The target was the DUF4398 domain-containing protein from Ignatzschineria cameli.

Target sequence: MGIALLLIVACSPKDEEYYFKNLDIAADKASSCDQALIKAATINDEKTLLKLKEDQECQAAFNALRKQSQLERDRERAEEERQRAIEQAAREQEISDLKKSISQSLSGKNW

Starting nanobody, numbered sequentially along the chain: QVQLVESGGGLVQPGGSLRLSCAASGITIRVFTAGWYRQAPGKQRELVARSTSSGSTNYADSVKGRFTISRDNDKSTVYLQMNSLKPEDTAVYYCNIEIQLYATGGTYESWGQGTQVTVSS

This is the structural model for those sequences.
Amino acid sequence: MGIALLLIVACSPKDEEYYFKNLDIAADKASSCDQALIKAATINDEKTLLKLKEDQECQAAFNALRKQSQLERDRERAEEERQRAIEQAAREQEISDLKKSISQSLSGKNW
Amino acid sequence: QVQLVESGGGLVQPGGSLRLSCAASGITIRVFTAGWYRQAPGKQRELVARSTSSGSTNYADSVKGRFTISRDNDKSTVYLQMNSLKPEDTAVYYCNIEIQLYATGGTYESWGQGTQVTVSS
């Protein structure tokens, strides 16, 4: 007992859509790609480095993580724009209320 | 063991030229972006020139037309040809190599120790 089973997934290359639907798997794949890249660089294995730089699954995992990050930034920007619009409308309402108050004050005085 | 060693710095008159070399050992540079940076006393380190693995180059506005980055991948060496040098170019020049990591926000990079360039009358 104690045999570590290394499961190697021998299937078609996973694409960006797969990784985007499985971001935890994308993060693990990206980390594995980085470890392999750093190792190949530090042992001067140029052939493996060139392969890793062009690896479609590594790139697909990266693209999925980047797409998720972009969507999160877009949501944050949209919320900031919504908040600014609320603040602008409130400022315009305050100005409108002030003008109305001034006008009512002037009308209510016997002149 | 990865090492980057700069050489070719020194004292030069305004209008003069220097050629910096950066020799990489224990690592191949072919797939890396190579760059030259500089740091003058009391200033932040700034990018001077960059050469990507695909052959694209980028330069700081202050050095365009005067400086040229090049590389020899077979010798794992990066060069910076500096012409028409000005006192404002006085700094420690560092070379680096970097590659984008696949994990979010990361790069793998290595830096040299720097070489002094002094442009003075």

All structures and binding effects described here were predicted by computer, not measured.

## Candidate 1: I99A

Once I99A was made, the binder was predicted to grip the target far more loosely than the parent sequence did. I99, in the binder's CDR3 loop, had rested against target L37 and K53, and the variant had no reliable pose. Alanine was probably too short to fill that space.

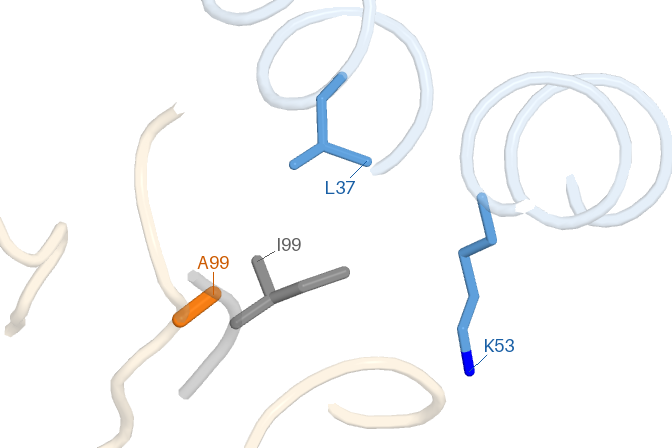
I99A beside target L37 and K53, with the old side chain in gray, the new one in orange and target residues in blue. In every panel, a dashed line is a polar contact in that particular model; a bond that most other predictions lack is treated as absent in the text.

## Candidate 2: A34V

The A34V variant was computed to bind about as strongly as the parent sequence, which was kept. Neither alanine nor valine at this CDR1 position made lasting contact with the target, so the extra bulk apparently had little to act on.

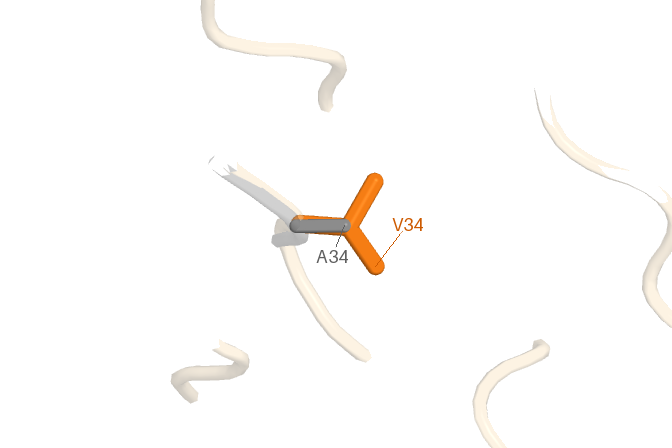
A34V, with no target residue close enough to be drawn.

## Candidate 3: T28A/R30E

With T28A/R30E, the binder was expected to bind less tightly. In CDR1, T28 had touched target E46 and made a backbone hydrogen bond to target N44, while R30 had formed a salt bridge with E46. The variant could not be placed confidently. Repulsion between the new glutamate and E46 was a plausible cause, though the alanine may have contributed.

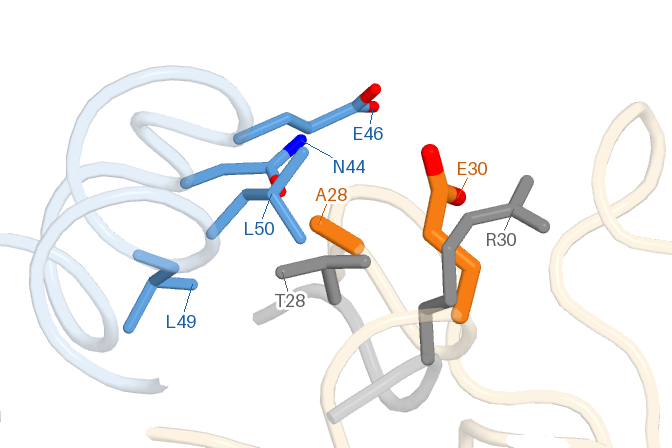
T28A/R30E near target N44, E46, L49 and L50.

## Candidate 4: S53N/L101P

S53N/L101P seemed to diminish predicted affinity sharply, leaving no dependable pose. The binder's S53, in CDR2, had only grazed target K53, whereas L101 in CDR3 had lain against target D34 and I38. Proline restricts the backbone and may have distorted CDR3, but neither substitution was tested alone.

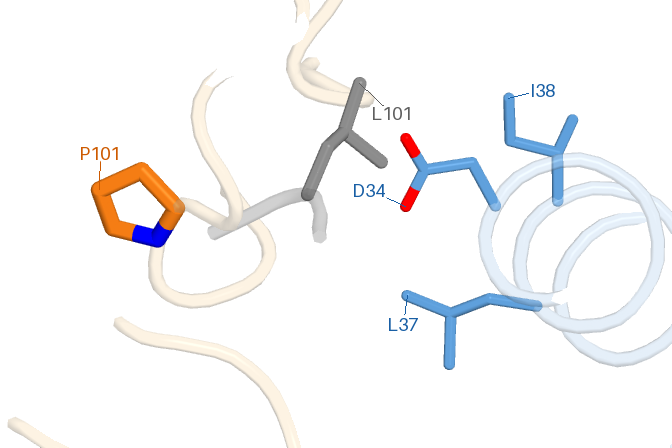
L101P laid onto the earlier pose, near target D34, L37 and I38.

## Candidate 5: Y102I/A103R

The modelled interface for Y102I/A103R was far worse than that of the parent sequence. The binder's Y102 had nestled among target A30, C33, C58, Q59 and F62, hydrogen bonding to the backbone of target L52. Both it and neighboring A103 had made backbone hydrogen bonds to target D34. No convincing pose remained, perhaps because isoleucine could not replace the ring or arginine crowded the site.

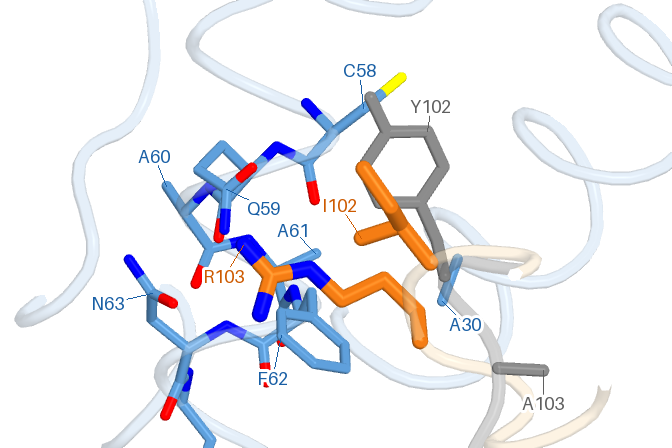
Y102I/A103R laid onto the earlier pose, near target A30, C58, Q59 and F62.

## Candidate 6: G26L

Once G26L was made, the predicted grip was about as tight as before, and the parent sequence stayed. The CDR1 glycine had brushed target A41 and T42. Leucine reached target N44, but the binder's Y102 lost its packing against target Q59, so the gain may have been offset.

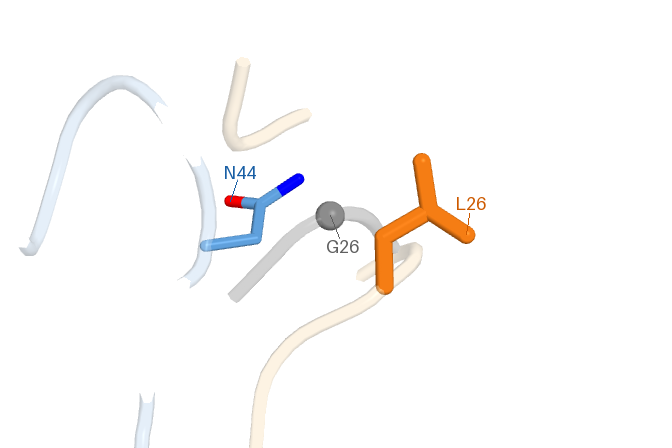
G26L beside target N44, with the old binder laid onto the new pose.

## Candidate 7: Y102M

The Y102M variant was computed to bind far less strongly than the parent sequence and had no trustworthy pose. This substitution isolated the CDR3 tyrosine. Methionine is hydrophobic too, but it lacks both the flat ring that sat among target C33, C58 and F62 and the hydroxyl that could reach the target's L52 backbone. The pocket apparently needed more than a greasy side chain.

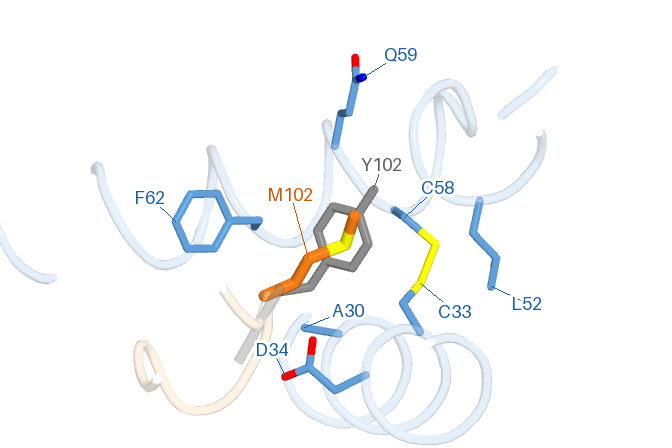
Y102M among target A30, C33, D34, L52, C58, Q59 and F62.

## Candidate 8: I27N/F32Y

With I27N/F32Y, the binder was expected to bind more tightly, and this became the parent sequence. In CDR1, I27 had packed against target A41, while the new asparagine only skimmed target E46. F32 had been at the fringe of target A41 and L49, but tyrosine settled onto L49.

Elsewhere, the binder's Y102 gained contact with target L37, while T28 lost its bond to target N44 and R30 its packing on target E46. Better seating of the aromatic rings may have outweighed those losses, though neither substitution could take sole credit.

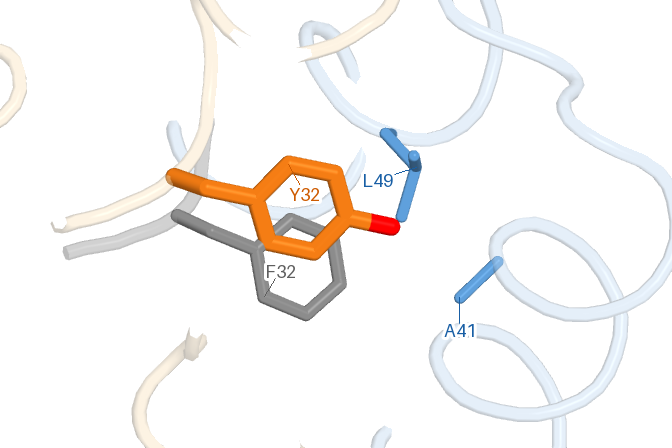
F32Y beside target A41 and L49.

## Candidate 9: N27I/Y108F

N27I/Y108F seemed to leave predicted affinity intact and was not carried forward. The restored isoleucine leaned on target N44, and in CDR3 phenylalanine covered target I38 and A41 just as tyrosine had. The binder's T28 gained packing on target E46, while its S53 lost a hydrogen bond to target K53. Unless the effects cancelled, neither the asparagine at 27 nor the hydroxyl at 108 was essential.

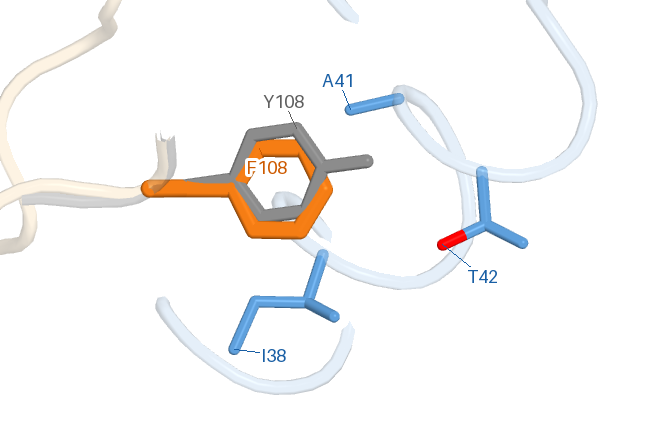
Y108F beside target I38, A41 and T42.

## Candidate 10: V31Y/Y102S

The modelled interface for V31Y/Y102S was far worse than that of the parent sequence, and the binder shifted position. Its V31 had touched target L49 and L50, with a backbone hydrogen bond to target K53. The new tyrosine instead met target A41, N44 and L49, hydrogen bonding to N44. Serine at 102 barely reached target D34 and F62. Given the Y102M result, the emptied pocket was the likelier cause.

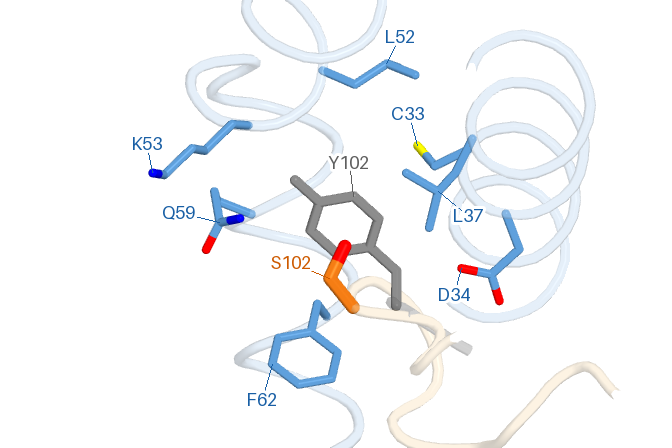
Y102S near target C33, D34, L37, L52, K53, Q59 and F62.

## Candidate 11: Y32T

Once Y32T was made, the binder was predicted to hold the target far more loosely than the parent sequence did. Tyrosine had rested on target L49, whereas threonine made no steady contact, and the binder's V31 lost its backbone bond to target K53. Threonine kept a hydroxyl, so the ring's size and reach were probably what mattered.

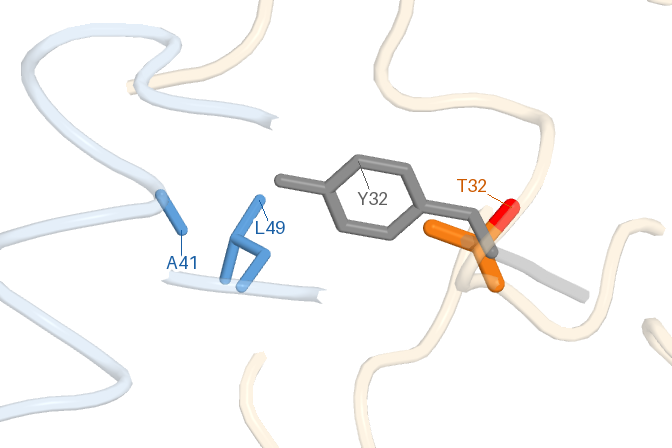
Y32T near target A41 and L49.

## Candidate 12: Y32L/A103D

The Y32L/A103D variant was computed to bind far less strongly, with no reliable pose. Leucine replaced the ring on target L49. The binder's A103 had sat against target A30 and bonded through its backbone to target D34, so aspartate there risked pairing like charges. Either substitution could have been responsible.

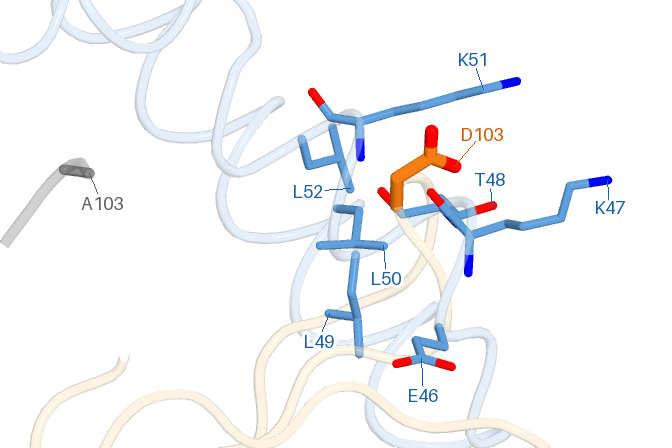
A103D laid onto the earlier pose, with target E46, L49, L50 and L52 among the residues drawn.

## Candidate 13: R30Y

With R30Y, the binder was expected to bind about as tightly, so the parent sequence stood. In that parent, the arginine only grazed target E46 and L50. Tyrosine packed against E46 and hydrogen bonded to it, without a net benefit. A positive charge at binder position 30 thus appeared dispensable.

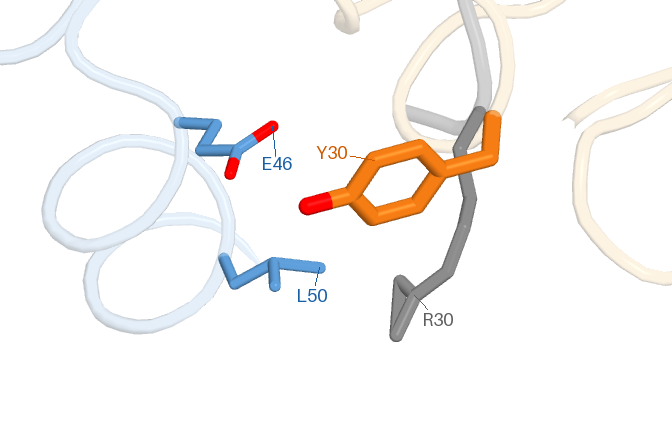
R30Y beside target E46 and L50.

## Candidate 14: V31I/T104W

V31I/T104W seemed to diminish predicted affinity greatly, and no credible pose emerged. The binder's V31 had fitted against target L49 and L50, while T104 in CDR3 had scarcely touched target D34. Both replacements added bulk, so crowding was possible at either site.

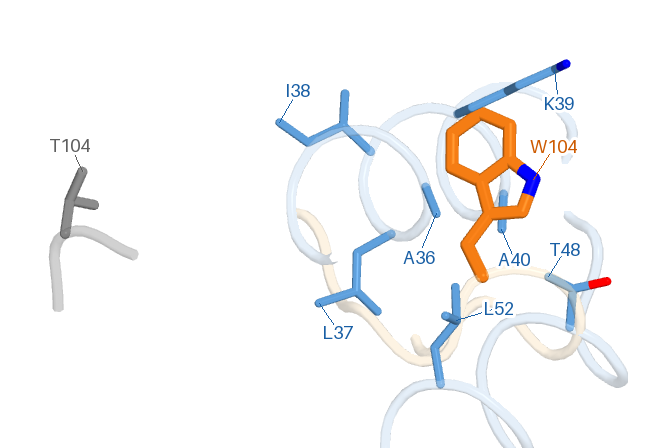
T104W laid onto the earlier pose, near target L37, I38, K39 and L52.

## Candidate 15: Y32S/Y108P

The modelled interface for Y32S/Y108P was far worse than that of the parent sequence, and the pose was uncertain. The binder gave up one ring on target L49 and another on target I38 and A41. Since Y32T alone had been so costly, this said little about proline at 108 by itself.

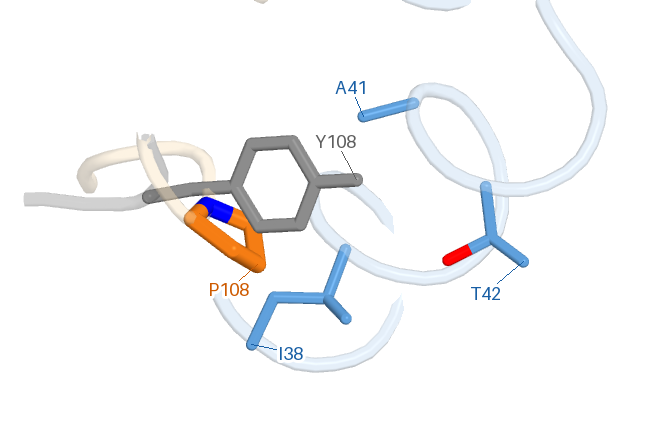
Y108P laid onto the earlier pose, near target I38, A41 and T42.

## Candidate 16: T28S

Once T28S was made, the binder was predicted to grip more tightly, and the variant became the parent sequence. Threonine had simply leaned on target N44. Serine made a backbone hydrogen bond to N44, and both packed against and hydrogen bonded to target E46. The binder's G26 also gained a backbone bond to N44, and N27 packed against it. Dropping a methyl group while keeping the hydroxyl probably let CDR1 sit closer to this polar patch.

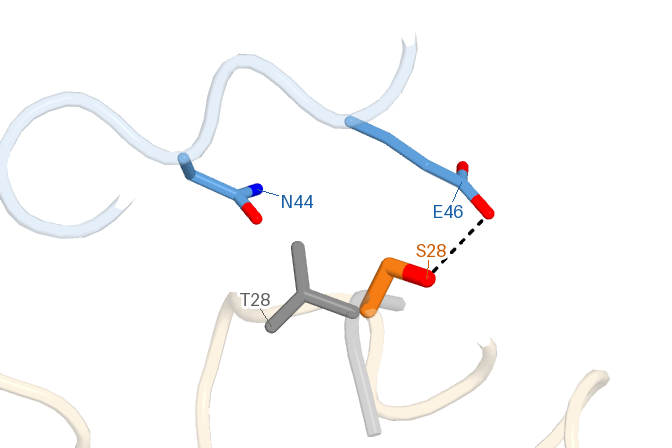
T28S beside target N44 and E46.

## Candidate 17: V31G/Q100G

The V31G/Q100G variant was computed to bind more strongly and became the next parent sequence. Glycine at 31 gave up valine's packing on target L49 and L50 but kept the backbone bond to target K53. In CDR3, Q100 had only brushed target L37 and F62, and glycine still brushed L37. The binder's S53 lost its hydrogen bond to target K53. These contacts did not explain the gain, although the glycines may have eased loop strain.

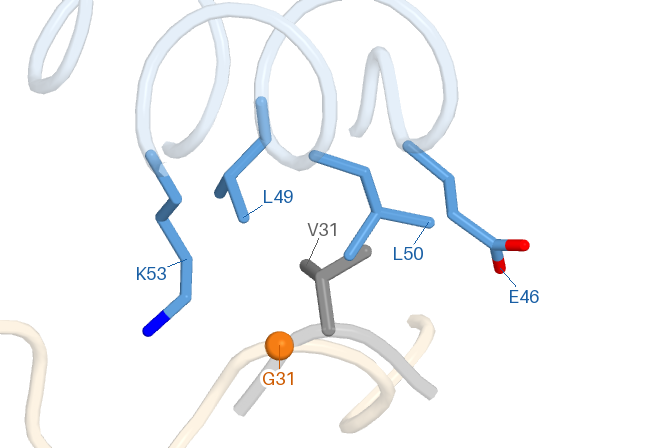
V31G near target E46, L49, L50 and K53.

## Candidate 18: N27Q/L101I

With N27Q/L101I, the binder was expected to bind far less tightly, and it had no dependable pose. Its N27 had packed against target N44, and L101 against target D34 and I38. Both substitutions were chemically mild, but glutamine is longer and isoleucine branches nearer the backbone. Either might have disturbed a close fit.

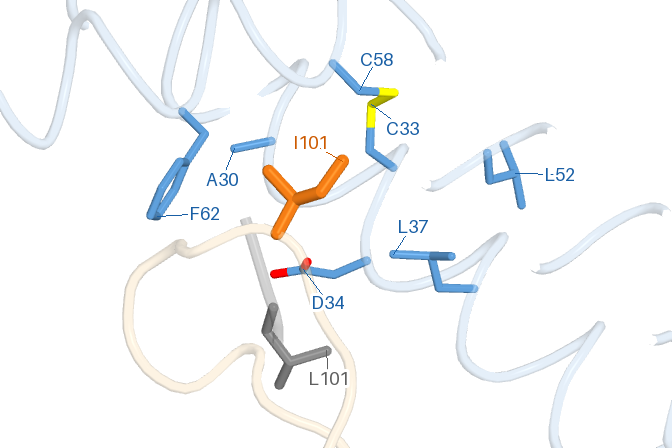
L101I near target A30, C33, D34, L37 and F62.

## Candidate 19: S28W

S28W seemed to diminish predicted affinity sharply. Tryptophan packed against target E46 and L49 but lost serine's hydrogen bonds to target N44 and E46. The binder's G26 also lost its bond to N44, and R30 its packing on E46. The large ring probably pushed CDR1 away from this patch.

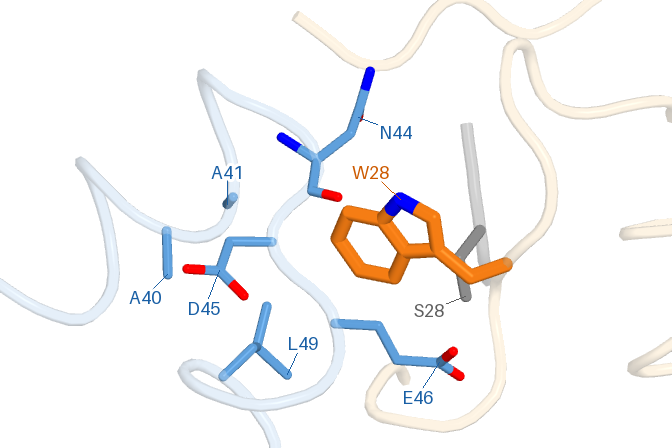
S28W near target A41, N44, E46 and L49.

## What the predictions favored

The best design was candidate 17, carrying I27N/T28S/V31G/F32Y/Q100G. It was predicted to bind far better than the starting nanobody, with moderate confidence in the modelled interface.

Final sequence: QVQLVESGGGLVQPGGSLRLSCAASGNSIRGYTAGWYRQAPGKQRELVARSTSSGSTNYADSVKGRFTISRDNDKSTVYLQMNSLKPEDTAVYYCNIEIGLYATGGTYESWGQGTQVTVSS

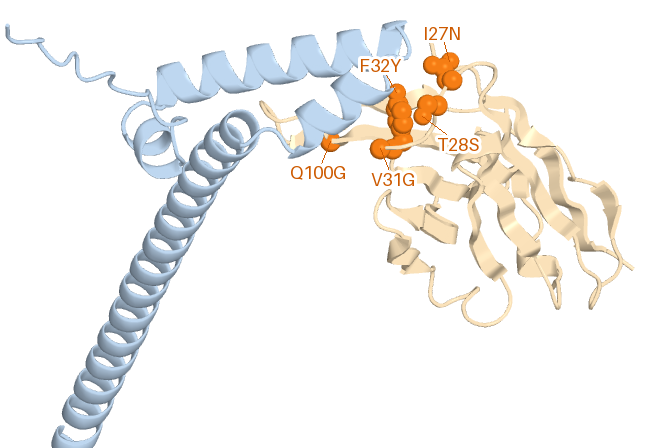
The final complex, with the target in pale blue, the binder in pale orange and side chains that differ from the start as orange spheres.

In CDR3, the predictions favored tyrosine at 102, filling the pocket formed by target A30, C33, C58, Q59 and F62 and hydrogen bonding to the target's backbone. They also favored a substantial hydrophobic side chain at 99, against target L37. The binder's L101 and A103 lay along target D34 and were best left alone, though they were only changed alongside other substitutions. Either tyrosine or phenylalanine at 108 covered target I38 and A41.

In CDR1, the predictions favored an aromatic ring at 32, on target L49, and a small hydroxyl-bearing residue at 28, beside target N44 and E46. Position 30 accepted arginine or tyrosine, and glycines at 31 and 100 were favorable together.

The clearest things to avoid were shrinking binder position 99 or 32, replacing the tyrosine at 102, and putting a bulky ring at 28. On weaker evidence from paired substitutions, the predictions also disfavored prolines in CDR3 and acidic side chains facing target D34 or E46.